The target is a CdiI immunity protein domain-containing protein from Actinomycetes.

Target sequence: MDMEKIQYLAQAYFHQDYDLEAEEPIQILTEFRDGEPPEVVEELRGAMERVLSSGVCEEELAALWLDRAGACYDPRQDGIEMSVWFRQMIDALV

Its partner here is an 89-residue minibinder, which starts as: GVEEQIEIVEEIIEIVEDELRNAVRTLIDAQQGKARGEPLEIYDPETGEYIPVDEEHDDVIEEAKKTIRIALEILSILEDILEALEALQ

The two are predicted to dock like this:
């Protein structure tokens, strides 16, 4: 349910060539917000909010984002904690 | 029986996963072609060759995104079905 919304972001926007049109990974969320229907954007934002509020640890967030969703960007390479990355994504969709 | 139904669902899952991967490849290729100003070509998995398409990059990008979204929704349903079938064993 919530997982498939995050999978869509990861598969369509954070695929192996995610850095083609964005200098910073967070800019991809701006593209999602501006290009997707408002209801899809809100569904994603809500899904990510629920994941964070569930209290999962950093390693579970990493597995969710990298393994389950299949995103090709690991925010930890930039020194960004997974919880901070999720919060950044949520904030970008407002 | 249930074992045969499980095998059928697993086969369908593989088919949808292949379609998902191809849609992501199509999306990447269309985005790259748009960024480089190149004529649109997409990968044909049946022939292993790139073929020209008579469509605009943005249209192919949007269609690929819709396919990805639908494929993920279908996979979610199939996985629920598979879980229910496995519980019957």

The target's site combines helical residues, including Tyr8, Ala12 and Tyr13, with a loop carrying His15, Gln16 and Asp17. Glu4, Glu21, Glu31 and Glu43 add negative charge. The binder faces this surface with two helices. All structures and effects on binding are computed, with each verdict resting on how a model rates the predicted interface, not on measurement.

Each mutant is made from and compared with the reference, the best design so far, which is initially the starting sequence.

## Mutant 1

Problem: Evaluate the effect of D59E on the binder's predicted affinity.

Solution: There is no discernible effect, and the reference stands. Neither aspartate nor the longer glutamate makes steady contact with the target from this helix 2 position, and the charge is unchanged.

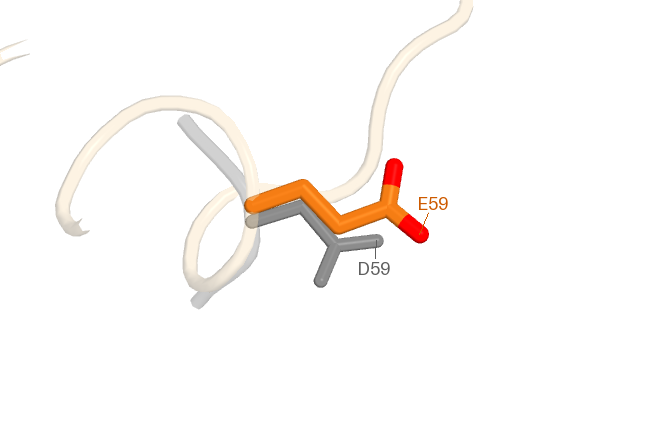
D59E is shown with the old side chain gray and the new one orange; target residues, blue in these close-ups, are too distant to appear. Dashes in these pictures mark polar contacts in a single prediction; the text counts only contacts that most of the models share.

## Mutant 2

Problem: Would L27F be expected to give a better binder?

Solution: No, a far worse one. Leu27, on binder helix 1, rests against target Ala12. Phenylalanine also reaches Tyr13, and binder Lys65 gains contacts with target Gly35 and Glu36. However, binder Ile28 leaves target Gln16, and binder Gln31 and Gln32 lose their hydrogen bonds to His15 and Asp17. The bulky ring probably levers helix 1 away from the target loop.

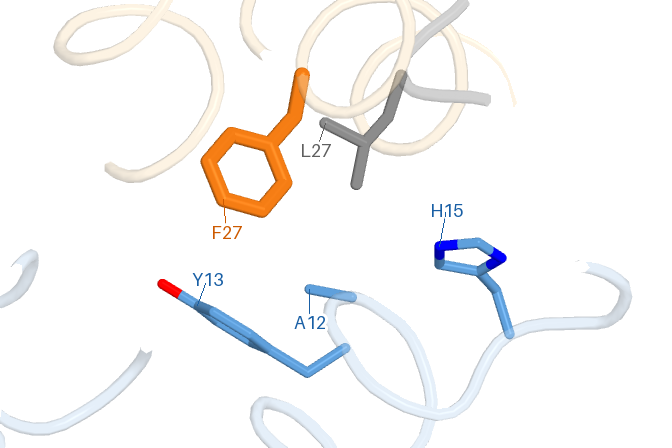
L27F is shown with target Ala12, Tyr13 and His15.

## Mutant 3

Problem: Should L27Y bind worse than the reference?

Solution: Yes, it is predicted to bind far worse. Leucine fits against target Ala12, but the tyrosine mutant cannot be placed reliably. Together with L27F, this suggests too little room for an aromatic ring.

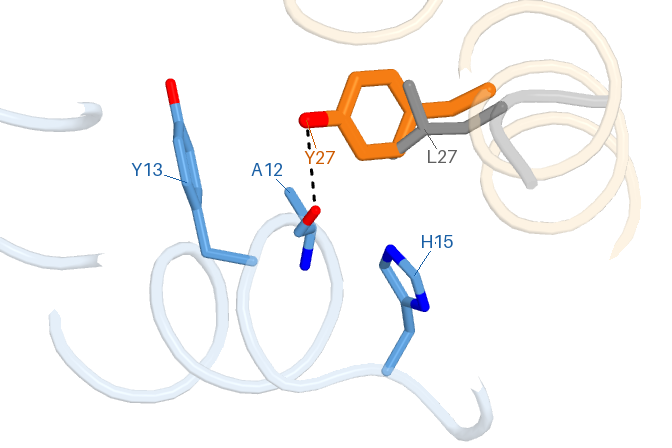
L27Y is shown with target Ala12, Tyr13 and His15.

## Mutant 4

Problem: How does K65R+R69G affect predicted affinity?

Solution: Affinity decreases. On binder helix 2, Lys65 lies against target Tyr8 and Tyr13 and hydrogen-bonds to the latter. Arg65 keeps the Tyr13 packing, contacts Ala12, including a hydrogen bond to its backbone, and forms a salt bridge with target Glu31.

Binder Arg69 covers target Tyr8 and Val40 and pairs with Glu43, whereas glycine only grazes Glu4 and Tyr8. Binder Ser76 also loses its hydrogen bond to Glu4. Lost packing and glycine's poor helix propensity are plausible causes, but neither mutation is tested alone.

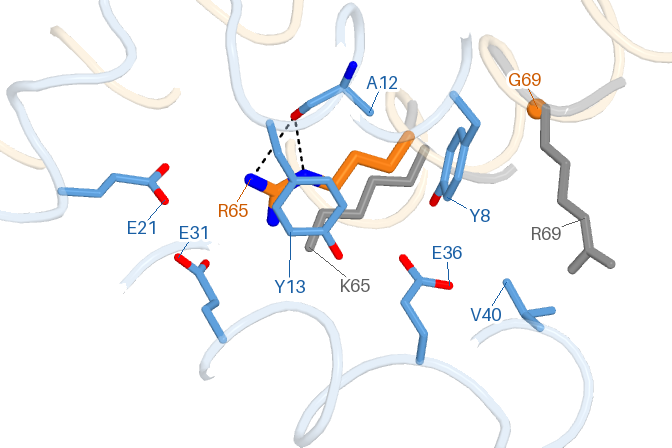
K65R+R69G is shown with target residues including Tyr8, Ala12, Tyr13, Glu31 and Val40.

## Mutant 5

Problem: Would ordering R69H+L72R provide a better binder?

Solution: No, the prediction is far worse. In the reference, binder Arg69 contacts target Tyr8 and Val40, while Leu72, a turn along helix 2, contacts target Gln7 and Tyr8. The mutant has no dependable binding geometry. A charge in place of leucine may disrupt the packing around Tyr8, though histidine could contribute too.

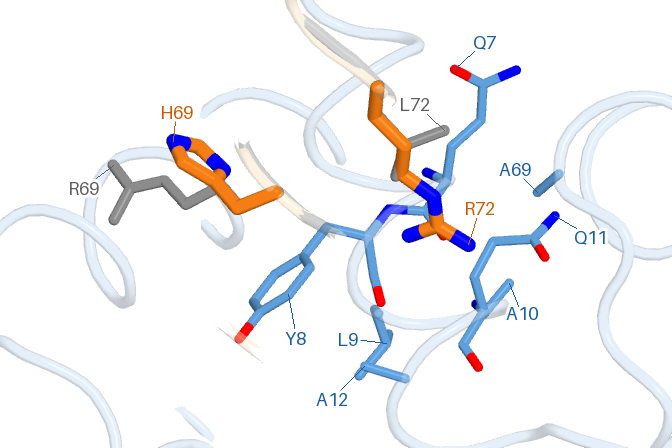
R69H+L72R is laid onto the earlier design's pose, near target Gln7, Tyr8, Gln11 and Ala12.

## Mutant 6

Problem: Is R69W expected to bind worse than the reference?

Solution: No, about the same, so it is not retained. Tryptophan preserves arginine's packing against target Tyr8 and Val40 and adds Lys5, but gives up the salt bridge to Glu43. A large packing surface seems able to stand in for positive charge here.

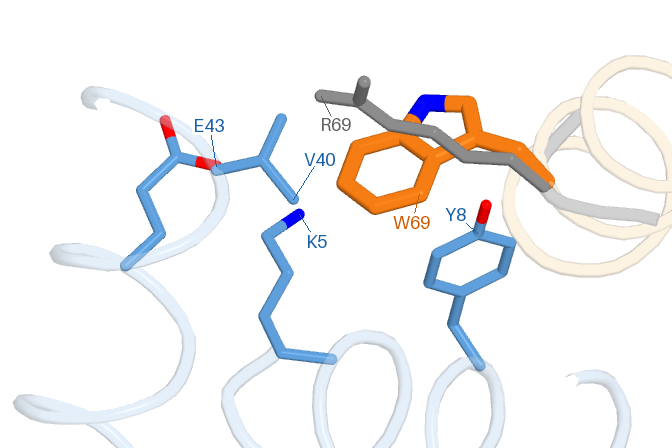
R69W is shown with target Lys5, Tyr8, Val40 and Glu43.

## Mutant 7

Problem: Evaluate the effect of E62K on computed affinity.

Solution: Affinity increases, and this mutant becomes the reference. Neither residue at this helix 2 position touches the target consistently, so direct contacts do not explain the gain. Reversing the charge may improve longer-range attraction to the acidic target.

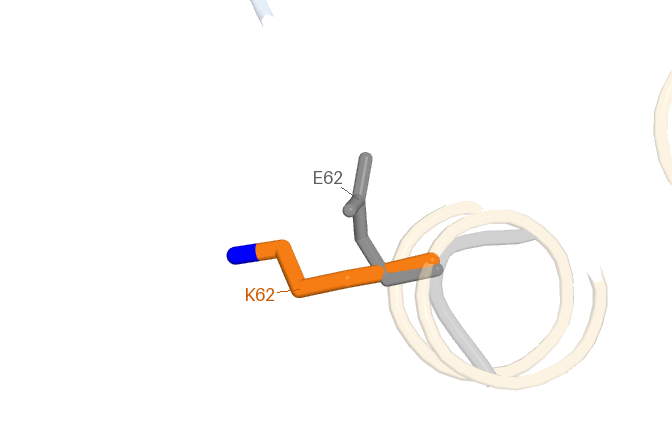
E62K is shown with no target residue near enough to draw.

## Mutant 8

Problem: Would K65E+L72Q improve on the new reference?

Solution: No, it is predicted to be far worse. The binder adopts a different pose. Glu65 loses lysine's hold on target Tyr8 and Tyr13, and Gln72 merely brushes target His15 and Asp17 instead of packing against Gln7 and Tyr8. Charge repulsion and lost hydrophobic contact may both matter, but their effects cannot be separated.

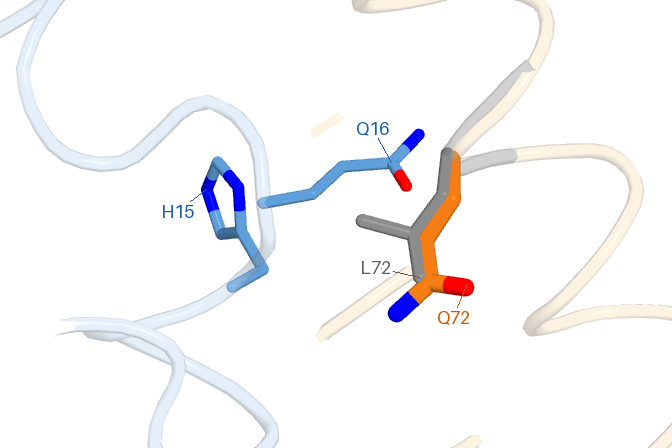
L72Q is shown near target His15 and Gln16, with the old binder laid onto the new pose.

## Mutant 9

Problem: Should R69D bind less well than the reference?

Solution: Yes, modelled binding is worse. Binder Arg69 lies against target Tyr8 and Val40, while aspartate makes no lasting contact and the binder docks differently. Aspartate is probably too short to cover this patch, and nearby target acids may repel it.

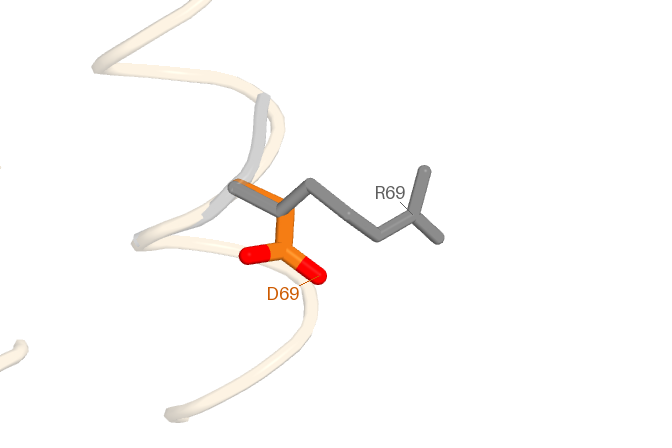
R69D is shown with the old binder laid onto the new pose and no target residue in range.

## Mutant 10

Problem: What does L27F do to predicted affinity now that E62K is present?

Solution: Affinity again falls sharply. Phenylalanine adds target Tyr13 to leucine's Ala12 contact, but binder Ile28, Gln31 and Gln32 lose the same loop contacts as before. The charge change evidently does not relieve the apparent crowding.

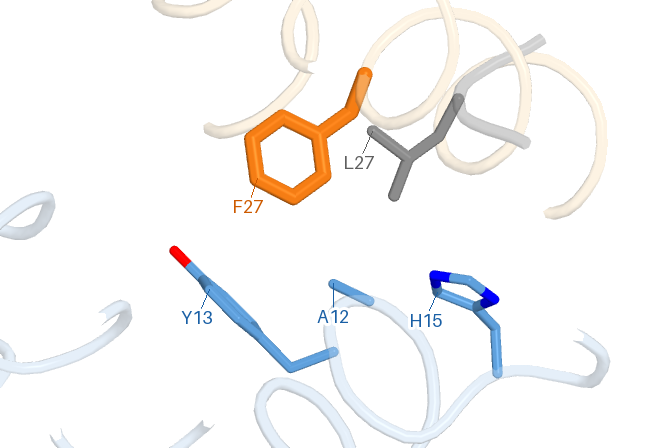
L27F is shown with target Ala12, Tyr13 and His15.

## Mutant 11

Problem: Would L20Y+V24A be expected to make a better binder?

Solution: No, a worse one. Binder Leu20 and Val24, on helix 1, both lightly touch target Gln11. Tyrosine gains a hydrogen bond to it, while alanine loses contact. Binder Ile68 also leaves target Ala12, and binder Glu73 approaches the like-charged target Glu43. These changes may outweigh the new bond, although neither mutation can be singled out.

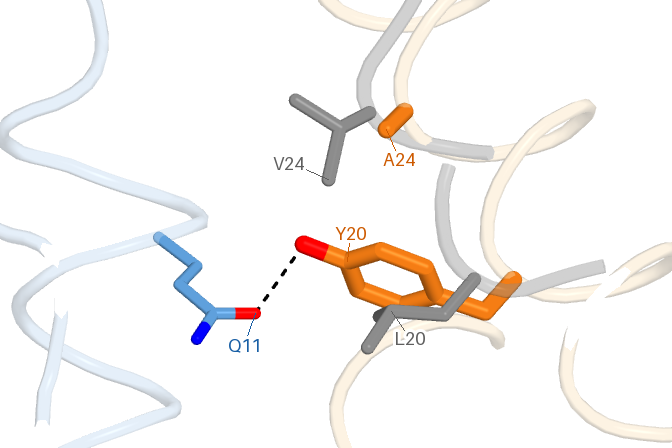
L20Y+V24A is shown with target Gln11.

## Mutant 12

Problem: Is E73K predicted to bind worse than the reference?

Solution: No, about the same, and the reference stays. Glu73, on binder helix 2, only skims target Glu4 and Lys5, and lysine only skims Glu4. The position seems too peripheral for its charge to matter much.

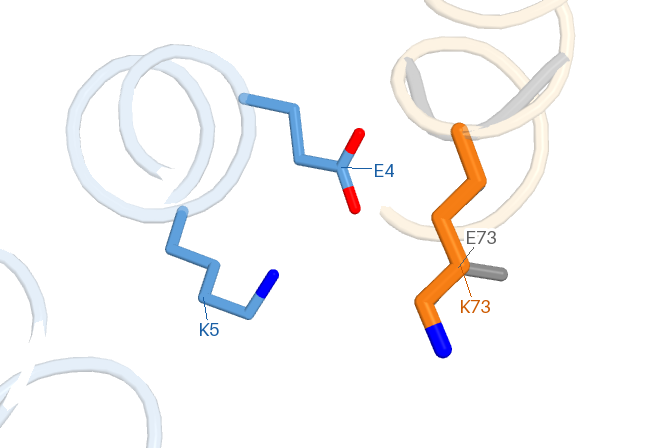
E73K is shown with target Glu4 and Lys5.

## Mutant 13

Problem: Evaluate the effect of L72K+E73K on modelled affinity.

Solution: Affinity decreases greatly. Binder Leu72 sits against target Gln7 and Tyr8 in the reference, with Glu73 at the margin, but the mutant finds no convincing pose. Since E73K alone is neutral, L72K is the likely cause, presumably because it puts a charge where hydrophobic packing is needed.

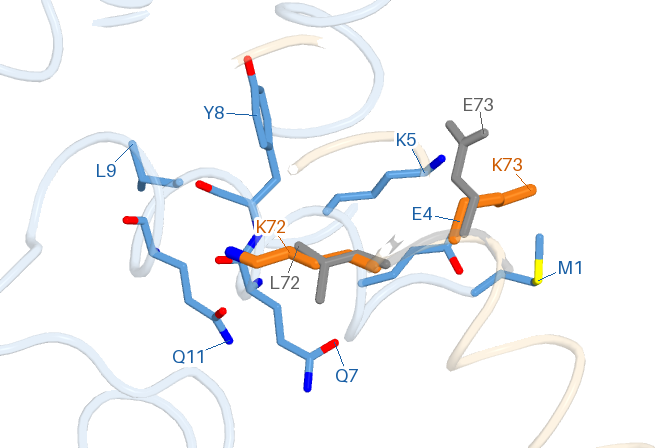
L72K+E73K is laid onto the earlier design's pose, near target Glu4, Lys5, Gln7 and Tyr8.

## Mutant 14

Problem: Would choosing Q31R give a better binder?

Solution: No, predicted binding is far worse. Gln31, on binder helix 1, hydrogen-bonds to target His15, whereas arginine bonds to the backbone of target Ala12. Binder Lys65 gains a salt bridge to target Glu36, but binder Ile28, Lys65 and Ile68 lose packing against Gln16, Tyr13 and Ala12, respectively. Accommodating the long, charged side chain appears to loosen the surrounding interface.

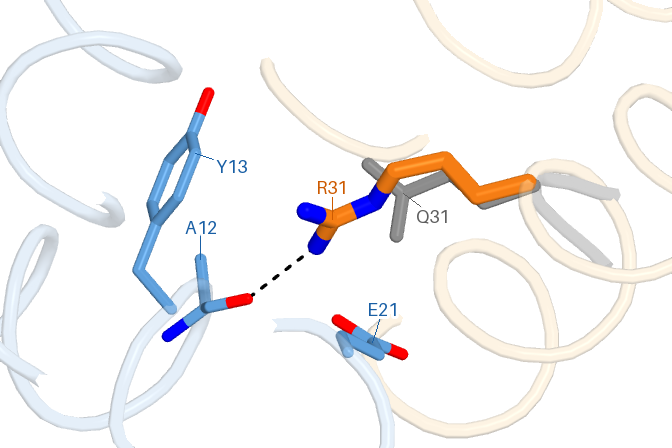
Q31R is shown with target Ala12, Tyr13 and Glu21, with the old binder laid onto the new pose.

## Mutant 15

Problem: Should Q31L bind worse than the reference?

Solution: No, it is predicted to bind better, and it joins E62K in the reference. Leucine trades the hydrogen bond to target His15 for packing against His15 and Glu21. Binder Lys65 loses its hydrogen bond to target Tyr13 but gains a backbone hydrogen bond with Tyr8, contact with Ala12 and a salt bridge to Glu21. A compact nonpolar side chain may seat the binder better than glutamine or arginine does.

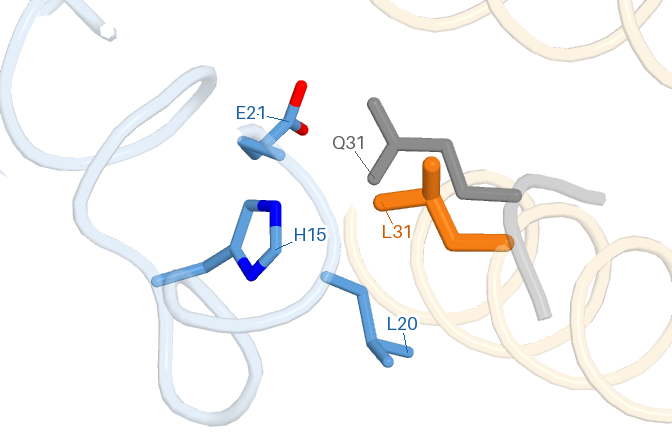
Q31L is shown with target His15, Leu20 and Glu21.

## Mutant 16

Problem: How does R69E change computed affinity?

Solution: Affinity drops steeply. Glutamate loses arginine's contacts with target Tyr8 and Val40, and the binder shifts. Binder Lys65 loses its backbone hydrogen bond with Tyr8 and its salt bridge to target Glu31, and binder Ile68 comes off Tyr8. As with R69D, an acid seems ill suited to this patch near target Glu43.

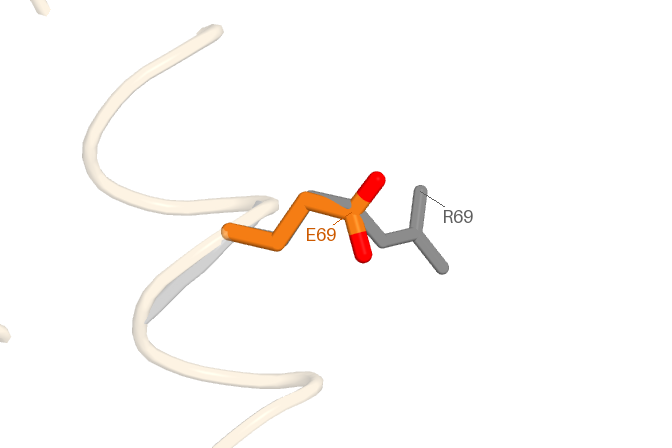
R69E is shown with the old binder laid onto the new pose and no target residue close enough to draw.

## Mutant 17

Problem: Would I28L+L40A be expected to give a better binder?

Solution: Yes, and both mutations are kept. On binder helix 1, Ile28 contacts target His15 and Gln16, and leucine extends this to Asp17. Binder position 40 lies in a loop and has no steady target contact before or after. Binder Glu73 moves near target Glu43 despite their like charges. A better fit to the target loop could explain the gain, but neither mutation is isolated.

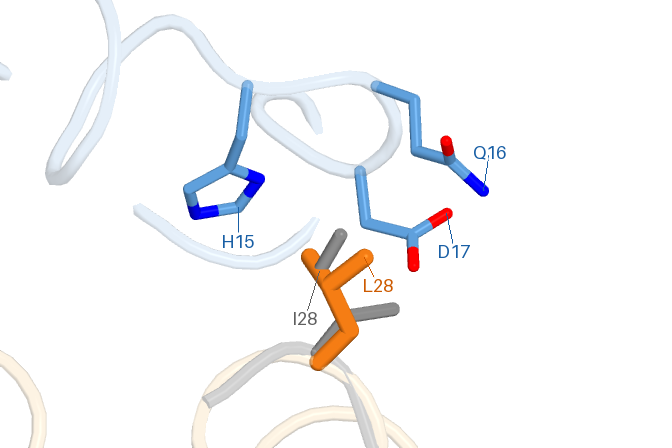
I28L is shown with target His15, Gln16 and Asp17.

## What the predictions favor

The best design carries I28L+Q31L+L40A+E62K and is predicted to bind far better than the start, with a confidently modelled interface.

Final sequence: GVEEQIEIVEEIIEIVEDELRNAVRTLLDALQGKARGEPAEIYDPETGEYIPVDEEHDDVIKEAKKTIRIALEILSILEDILEALEALQ

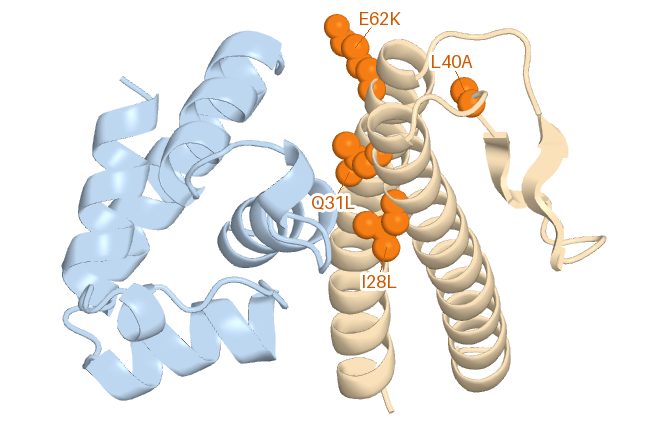
The final complex is shown with the target pale blue, the binder pale orange and side chains that differ from the start as orange spheres.

On binder helix 1, the predictions favor medium-sized aliphatic side chains: Leu27 against target Ala12, Leu28 along the loop from His15 to Asp17, and Leu31 against target Glu21. Binder Gln32 adds a hydrogen bond to Asp17.

On helix 2, they favor surrounding target Tyr8 with Lys65, Ile68, Leu72 and a large residue at 69, either arginine or, where tested, tryptophan. Lys65 also pairs with target Glu21 and Glu31, and binder Ser76 hydrogen-bonds to target Glu4. Outside this core, lysine is preferred to glutamate at 62 but makes no clear difference at 73.

The predictions argue against aromatic rings at binder position 27, arginine at 31 and acids at 69. Judging from double mutants only, polar or charged residues at 72 are also best avoided, and possibly glutamate at 65 and glycine at 69. Across this site, a new hydrogen bond or salt bridge does not appear to repay the loss of surrounding packing.